# Nanobody mutations against a bacterial FprA family A-type flavoprotein

Target, an FprA family A-type flavoprotein: MRKVAIVYTTQTGETEKMAESIADGVRAAGGEATLMKMEDVKDPAILNDFDAIALGSPTQEAKEIPAAAEFMERLAASGVTGKYCNAFGSYGWSGEAPYHLALKAERECGMKMIGEPLKAQQGIRDTDLDVCRAFGMKMVFGE

Starting nanobody, numbered sequentially rather than by an antibody scheme: DVQLVESGGGLVQPGGSLRLSCAASESISSFNILAWYRQGPGEQRELVAVIFNDGETKYADSVKGRFTISRDNAKNMVYLLMSNLRPEDTAVYYCNRSVNYPWGQGTQVTVSS

This is the structural model for those sequences.
């Protein structure tokens, strides 16, 4: 049974909706999903108990929001490494945050990236949430 | 509003084969997830196989190498080809596009000598 941490930050609640649907997908695939706010994870060493990590941030000004940038610095400094990983987030215009998180996770944290980062335009639709559930299922099955 | 109707179940001997069908009431070409689940007597519903819109498939360990999921978008059909059936495969089989969508009635598969 794969344990998946879904670690995210949100501003308008749209990235949170994505995270919740990813958790639904993880559970539907027989995995265990744990949702955590990046702001609440002061010591990333708790992530050593998980097999996979989904990282989530909305995009503002073509990058992840400050809470996500700060979390990624803590993660990189923590020594947590070698986890299956992917990234997601909502956007208004461009949606760079998931790609920046994925790059940092791979290069700075040594994570094993599984698939393409997921972005969804604000005004999240049911079809976007279905894609999030598929993303969550792939967090369980991906290698 | 999408209706998914399962069929093709039946009684089969161990080692036998069945093909389950799932007919959709509208186009499935945009569905990102199509999956088969099963629920045995006194058990929780479990994922058996999933097919994604890009054609990638994944299987529960208990059925790998024996079951094949496929989709035919032109016919709005999802299939589960089951081979080398075992008594532990006895269950009601359900097709669904997501856990957040209503479940159908399912189709009973009984594997017994």
């Amino acid at each position: 049974m794969r344990k998946v941490a879904i670690v995210y930050t949100t501003q308008t609640g749209e990235t949170e909706k994505m995270a919740e649907s990813i958790a639904d997908g993880v559970r539907a695939a027989g995995g265990e999903a744990t949702l955590m706010k990046m702001e609440d994870v002061k010591d990333p060493a708790i992530l050593n108990d998980f097999d996979a990590i989904a990282l989530g941030s909305p995009t503002q000004e073509a990058k992840e929001i400050p809470a996500a940038a700060e979390f990624m610095e803590r993660l990189a400094a923590s020594g947590v490494t070698g986890k299956y990983c992917n990234a997601f987030g909502s956007y208004g215009w461009s949606g760079e945050a998931p790609y920046h998180l994925a790059l940092k996770a791979e290069r700075e944290c040594g994570m094993k990236m599984i698939g393409e980062p997921l972005k969804a335009q604000q005004g999240i639709r049911d079809t976007d949430l279905d894609v999030c559930r598929a993303f969550g299922m792939k967090m369980v099955f991906g290698e | 509003d999408v209706q998914l109707v399962e069929s093709g179940g039946g009684l089969v001997q161990p080692g036998g084969s069945l093909r389950l069908s799932c007919a959709a009431s509208e186009s499935i070409s945009s569905f990102n997830i199509l999956a088969w689940y099963r629920q045995g007597p006194g058990e929780q519903r479990e994922l058996v196989a999933v097919i994604f819109n890009d054609g990638e498939t994944k299987y529960a360990d208990s059925v790998k190498g024996r079951f094949t999921i496929s989709r035919d978008n032109a016919k709005n059909m999802v299939y589960l080809l089951m081979s080398n059936l075992r008594p532990e495969d006895t269950a009601v089989y359900y097709c669904n596009r997501s856990v957040n969508y209503p479940w159908g009635q399912g189709t009973q598969v009984t594997v017994s000598s």

All structures and outcomes here are computed predictions for the binding interface, not measurements.

## Round 1: N100D

Problem: Asn100, in the nanobody's CDR3, rests against the target's Arg133. What does the mutation N100D do?

Solution: The variant is predicted to bind more weakly, so the starting design remains the parent. No reliable pose emerges. Aspartate might seem a natural partner for arginine, but the target's Asp24 is also nearby and may repel it.

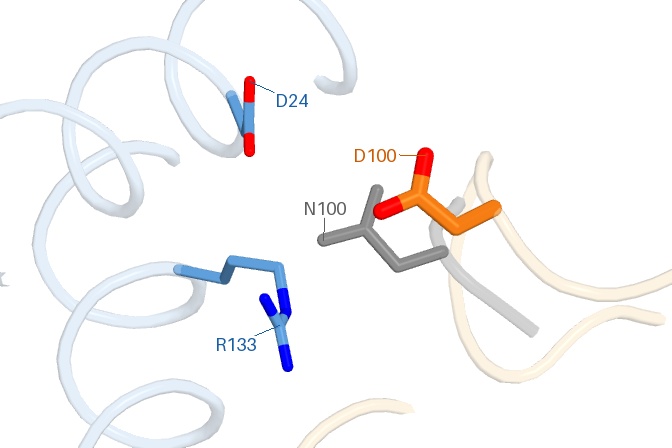
N100D near the target's Asp24 and Arg133, with the old side chain gray, the new one orange and target residues blue. Each close-up shows one of several predicted models, with close polar atoms joined by dashes; the description keeps to bonds found in a majority of the models.

## Round 2: N100Y

Problem: N100Y puts an aromatic ring where the nanobody's Asn100 meets the target's Arg133. How does it fare?

Solution: It scores far below the parent and is dropped. The model cannot place this variant with confidence. Tyrosine can stack on arginine, but may be too bulky for this spot.

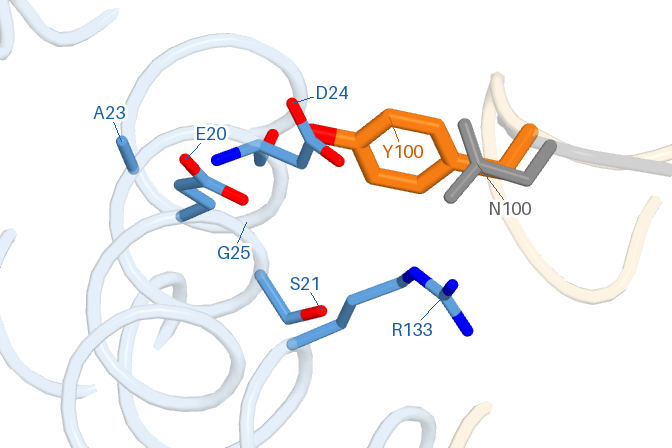
N100Y laid onto the parent's pose, with target residues including Asp24, Gly25 and Arg133.

## Round 3: E56W

Problem: Glu56 in CDR2 forms a salt bridge with the target's Lys138. What follows from E56W?

Solution: By the model, the variant is much less likely to bind, and Glu56 stays. Its pose is uncertain. Tryptophan cannot pair charges with lysine, and that loss, the added bulk or both could be responsible.

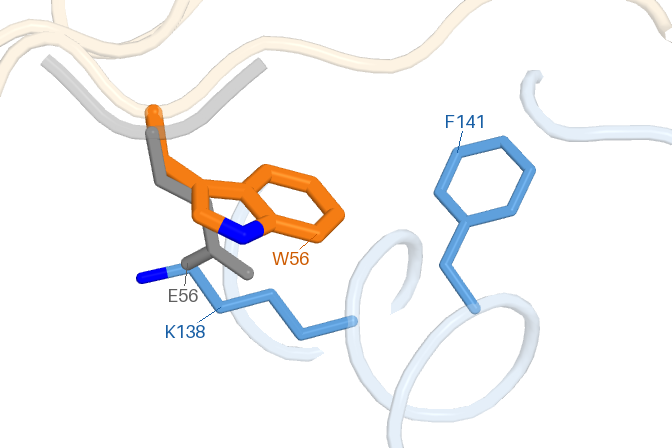
E56W with the target's Lys138 and Phe141.

## Round 4: V50S

Problem: Val50 in CDR2 lies against the target's Met137. What happens with the smaller, polar side chain of V50S?

Solution: Predicted binding is much worse, so the parent stands. There is no dependable pose to inspect, but serine probably offers too little nonpolar surface to cover the methionine.

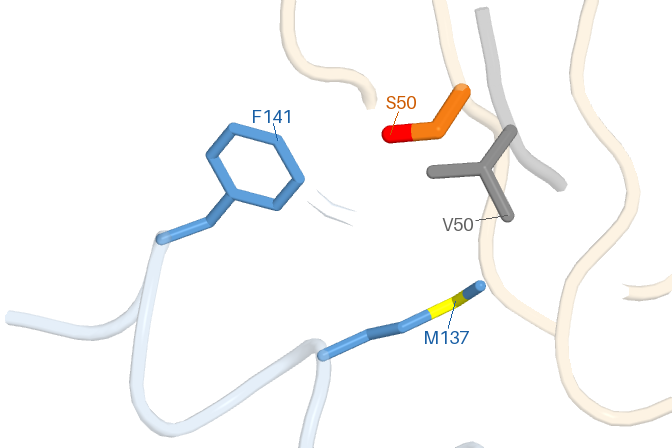
V50S with the target's Met137 and Phe141.

## Round 5: I33L

Problem: Ile33 in CDR1 touches the target's Arg133, Ala134 and Met137. I33L keeps its size and moves its branch point. Does that matter?

Solution: The variant scores below the parent and is set aside. The model settles on no clear pose. The two side chains are similarly hydrophobic, so shape may matter in this parent.

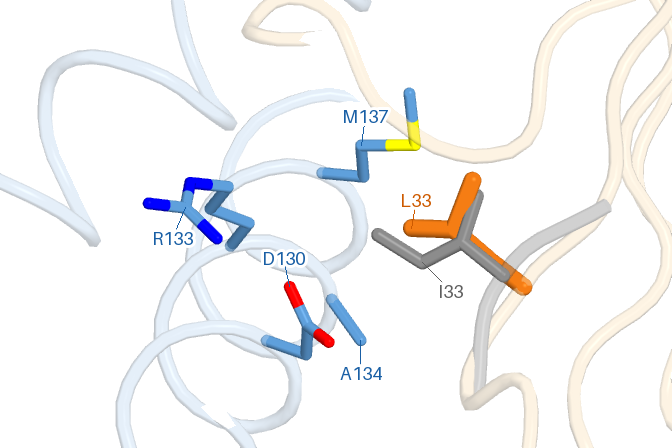
I33L with the target's Asp130, Arg133, Ala134 and Met137.

## Round 6: F52L

Problem: Phe52 in CDR2 covers the target's Ala134, Met137 and Lys138. What is the effect of F52L?

Solution: The modelled interaction gets much weaker, and Phe52 is retained. No trustworthy pose is found. Leucine is still hydrophobic, but probably cannot span the surface that the flat ring covers.

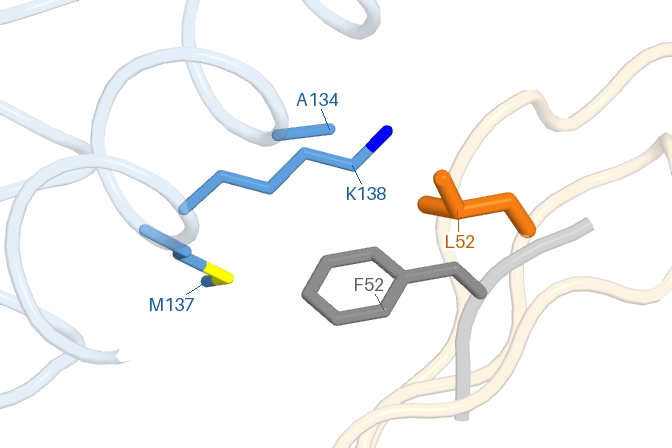
F52L with the target's Ala134, Met137 and Lys138.

## Round 7: V99T

Problem: Val99 in CDR3 sits against the target's Ala28. V99T swaps a methyl group for a hydroxyl. What is the result?

Solution: This variant is predicted to bind much more tightly and becomes the parent. Thr99 keeps the Ala28 contact, and the nanobody's Tyr101 now packs against the target's Asp130. Threonine preserves valine's branched shape, and its hydroxyl may suit a partly exposed position or help the loop settle.

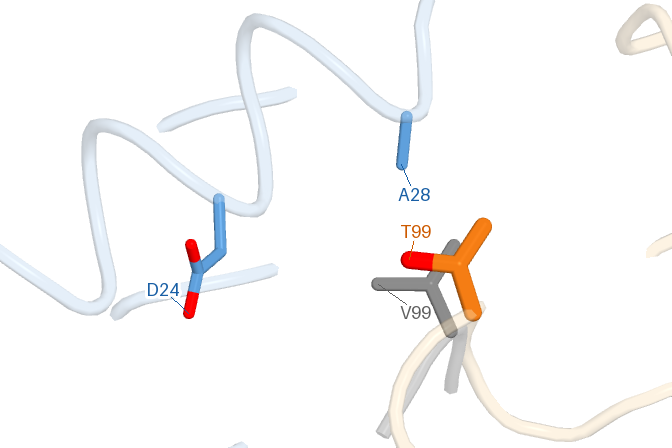
V99T with the target's Asp24 and Ala28.

## Round 8: Y101N

Problem: Tyr101 in CDR3 both leans on the target's Asp130 and hydrogen-bonds to it. How does Y101N compare?

Solution: The variant is predicted to bind far worse and is discarded. Asn101 makes no lasting target contact, and the nanobody's Asn100 stops packing against the target's Arg133. Asparagine is probably too short to reach Asp130, leaving this stretch of loop less well anchored.

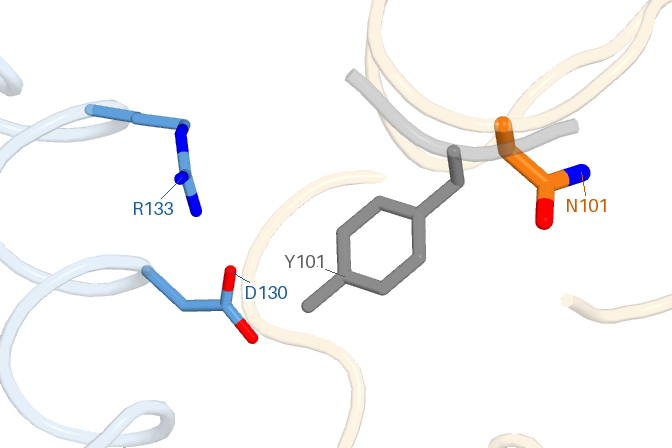
Y101N with the target's Asp130 and Arg133.

## Round 9: N100W

Problem: In this parent, the nanobody's Asn100 packs against the target's Arg133 and hydrogen-bonds to it. What does N100W change?

Solution: Modelled binding is weaker, so Asn100 stays. Trp100 still lies against Arg133, but without the hydrogen bond. The nanobody's Asn32 gains contact with the target's Asp130, while Tyr101 loses its packing there. As with tyrosine, a large ring seems a poor fit.

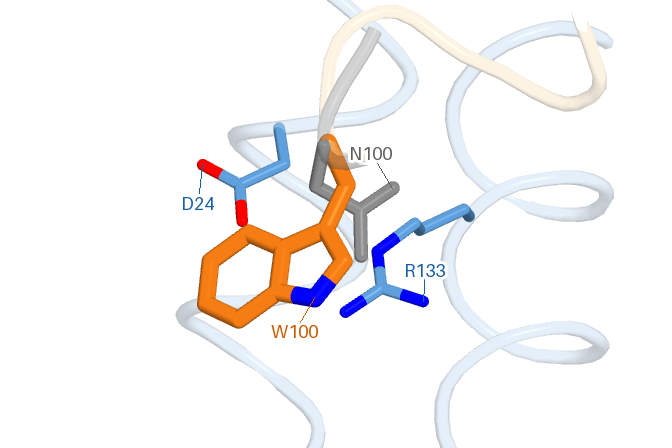
N100W with the target's Asp24 and Arg133.

## Round 10: N53G

Problem: Asn53 in CDR2 has no persistent contact with the target. What comes of removing its side chain with N53G?

Solution: The variant scores above the parent and replaces it, so V99T and N53G both go forward. Gly53 makes no steady contact either, and the nanobody's Asn32 stops packing against the target's Val131. These contacts do not explain the gain, though glycine might ease the turn in CDR2.

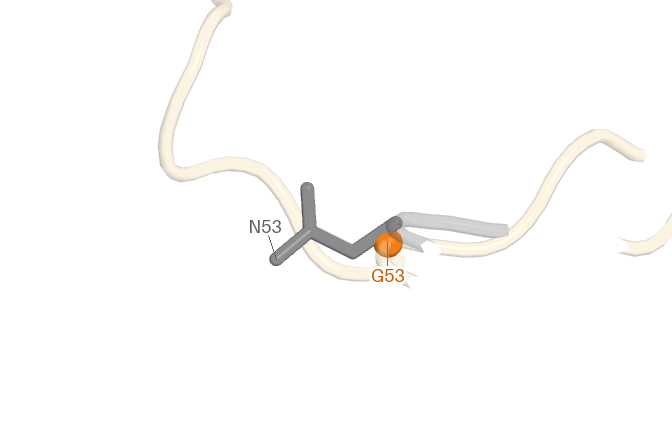
N53G, with no target residue close enough to be drawn.

## Round 11: N100D

Problem: The nanobody's Asn100 still rests on the target's Arg133. How does N100D fare in this parent?

Solution: Once again it is predicted to bind worse and is not kept. Asp100 only grazes Arg133, and the nanobody's Tyr101 loses its hydrogen bond to the target's Asp130. A neutral amide appears to suit this site better than a negative charge, perhaps because of the target's nearby acids.

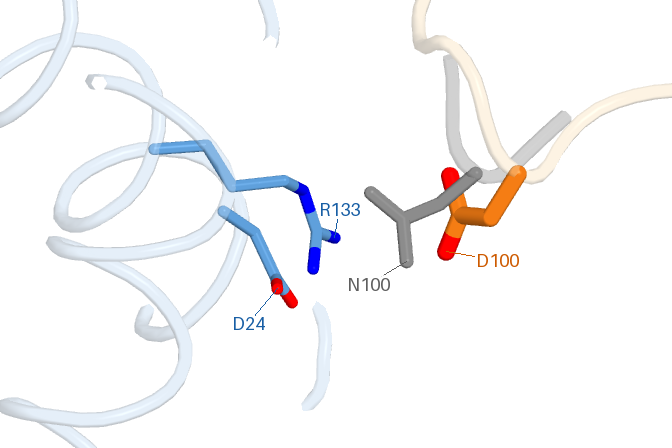
N100D with the target's Asp24 and Arg133.

## Round 12: I33L

Problem: The nanobody's Ile33 still contacts the target's Arg133, Ala134 and Met137. What does I33L do alongside V99T and N53G?

Solution: It scores far below the parent, which stays in place. Leu33 touches the same target residues, and the nanobody's Asn32 regains contact with the target's Val131. The contacts leave the drop unexplained, although leucine may sit differently within CDR1 in this setting.

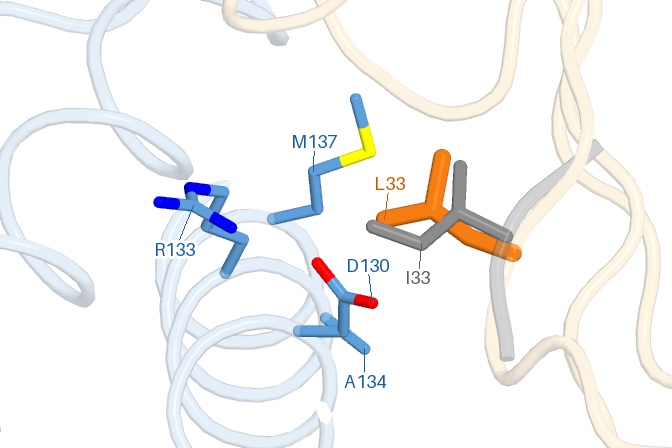
I33L with the target's Asp130, Arg133, Ala134 and Met137.

## Round 13: V50L

Problem: V50L lengthens the side chain of the nanobody's Val50, which meets the target's Met137. What is the outcome?

Solution: The model makes this variant much less likely to bind, and Val50 remains. The pose is too uncertain to read. Taken with V50S, this suggests a snug nonpolar space that serine underfills and leucine crowds.

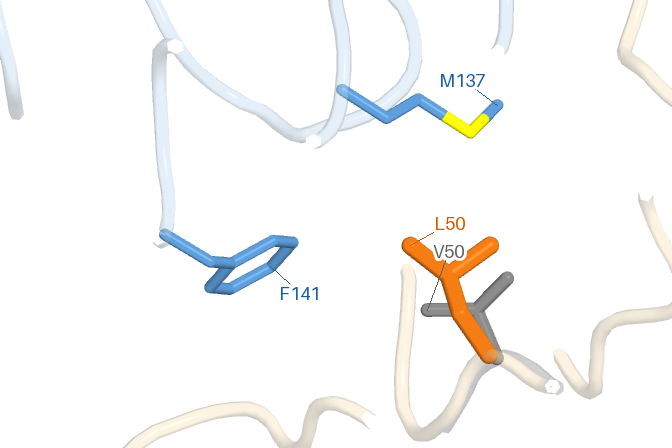
V50L with the target's Met137 and Phe141.

## Round 14: N32A

Problem: Asn32 in CDR1 only brushes the target's Thr127, Asp130, Val131 and Ala134. What happens with N32A?

Solution: The modelled interaction gets stronger, and N32A joins N53G and V99T in the new parent. Ala32 packs against Asp130 and Val131. A small methyl group probably lets the loop sit close without partly burying an amide that has no good partner.

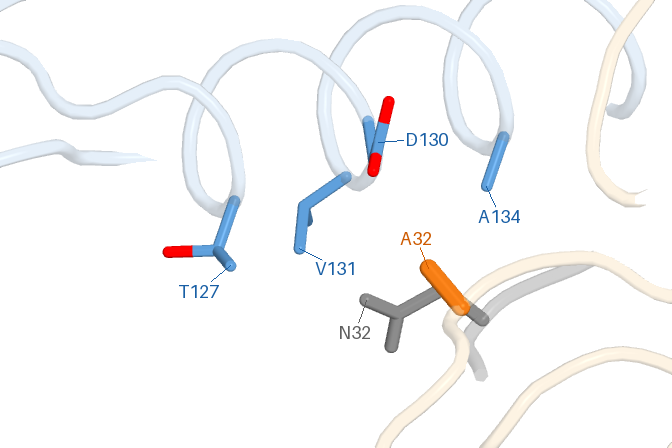
N32A with the target's Thr127, Asp130, Val131 and Ala134.

## Round 15: A32Y

Problem: The nanobody's Ala32 lies against the target's Asp130 and Val131. How does the larger side chain of A32Y do?

Solution: It is predicted to bind much more weakly, so alanine is kept. Tyr32 touches Val131 and Ala134 but no longer packs on Asp130. The ring may hold CDR1 away from the helix, consistent with a site that favors a small residue.

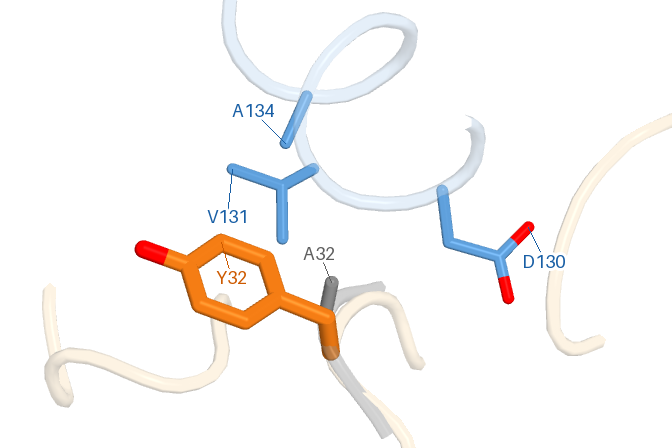
A32Y with the target's Asp130, Val131 and Ala134.

## Round 16: I33L

Problem: The nanobody's Ile33, now next to Ala32, touches the target's Arg133, Ala134 and Met137. What does I33L do here?

Solution: Predicted binding is about the same, and the parent keeps Ile33. Leu33 contacts Ala134 and Met137 but not Arg133. The nanobody's framework Leu47 also loses the target's Met137, and Thr99 loses the target's Ala28, so the contacts do not account for the even result. Leucine's cost seems to depend on its surroundings, with the smaller neighbor perhaps giving it room.

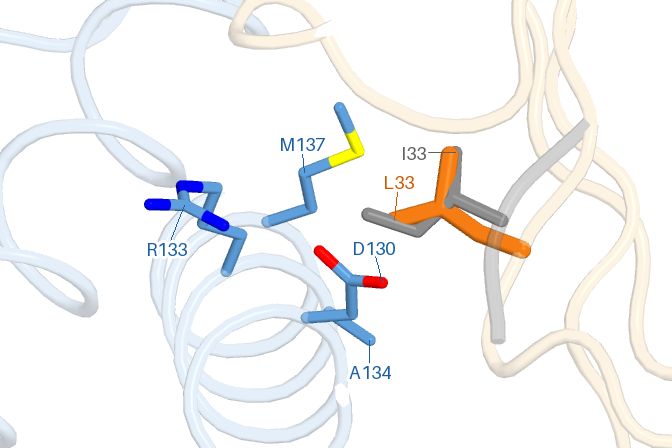
I33L with the target's Asp130, Arg133, Ala134 and Met137.

## Round 17: S98E

Problem: Ser98 in CDR3 makes only glancing contact with the target's Arg133. What does the negative charge of S98E bring?

Solution: The variant scores well below the parent and is dropped. Glu98 packs against Arg133 but comes close to the target's Asp130, which carries the same charge. The nanobody's Asn100 and Tyr101 lose their packing on Arg133 and Asp130, respectively. Repulsion and extra length probably unsettle the loop.

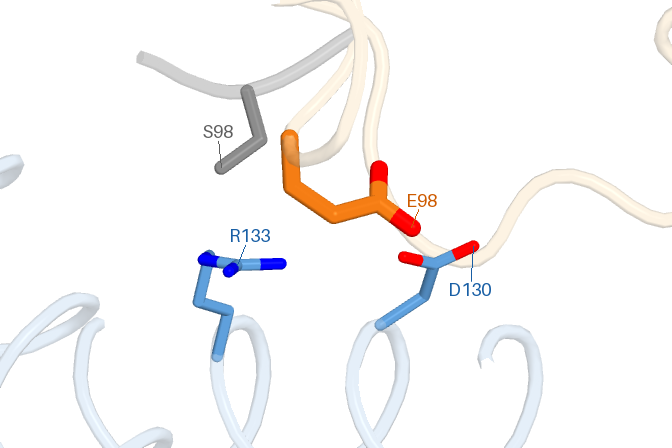
S98E with the target's Asp130 and Arg133.

## Round 18: F52L

Problem: The nanobody's Phe52 still spans the target's Ala134, Met137 and Lys138. How does F52L fare in the current parent?

Solution: It is again predicted to bind far worse, and the parent is unchanged. Leu52 keeps only the Lys138 contact. The nanobody's Glu56 loses its salt bridge to that lysine, and Thr99 comes off the target's Ala28. The ring therefore seems both to cover the helix and to help seat the rest of the nanobody.

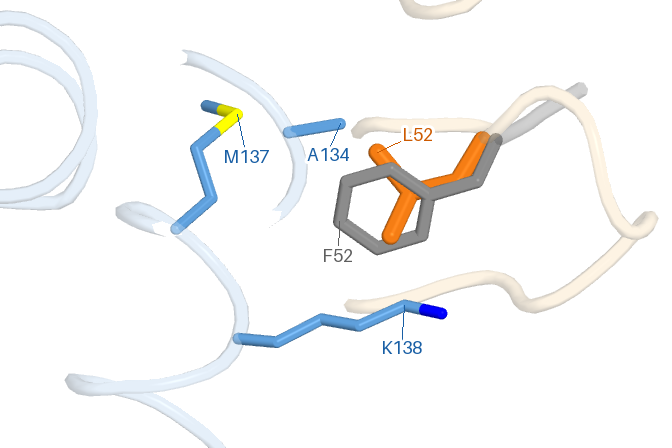
F52L with the target's Ala134, Met137 and Lys138.

## The resulting design

The best design is the parent from round 14, carrying N32A, N53G and V99T. It is predicted to bind far better than the starting nanobody, and its interface is modelled with confidence.

Final nanobody: DVQLVESGGGLVQPGGSLRLSCAASESISSFAILAWYRQGPGEQRELVAVIFGDGETKYADSVKGRFTISRDNAKNMVYLLMSNLRPEDTAVYYCNRSTNYPWGQGTQVTVSS

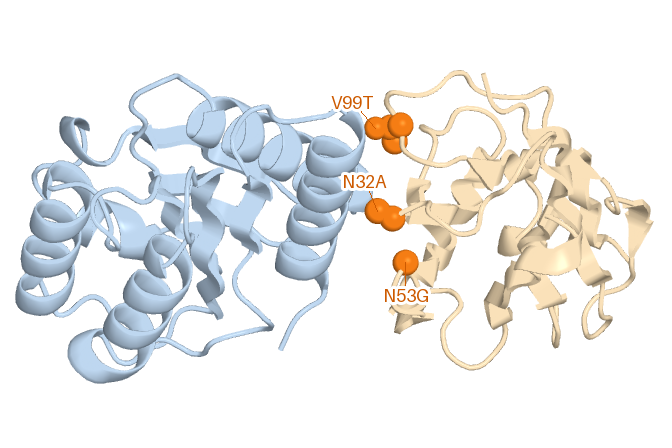
The whole final complex, with the target pale blue, the nanobody pale orange and the side chains that differ from the start as orange spheres.

## What this target wants from a binder

The predictions favor close-fitting nonpolar side chains over the target's helical patch at Ala134, Met137 and Phe141. On the nanobody, that means an aromatic ring at 52, valine rather than serine or leucine at 50, and isoleucine at 33, where leucine at best draws level. Framework Leu47 touches the target's Ala29, Met137 and Phe141, and Lys58 in CDR2 lies against Phe141, though neither nanobody position was varied.

Around this patch, the modelled interface pairs opposite charges. The nanobody's Asp54 and Glu56 meet the target's Lys138, and its Arg97 meets the target's Asp130. Of these nanobody residues only Glu56 was tested, and the predictions prefer it to tryptophan.

In CDR3, they favor threonine at 99 against the target's Ala28, a compact neutral amide at 100 against Arg133, and tyrosine at 101 to reach Asp130. Small residues do best at two other nanobody positions: alanine at 32, beside the target's Asp130 and Val131, and glycine at 53, whose effect seems indirect.

The predictions argue against large rings at nanobody positions 32, 56 and 100, and against shrinking Phe52 or Tyr101. They also disfavor acids at 98 and 100: the target's Arg133 looks like an inviting partner, but it has acidic neighbors of its own.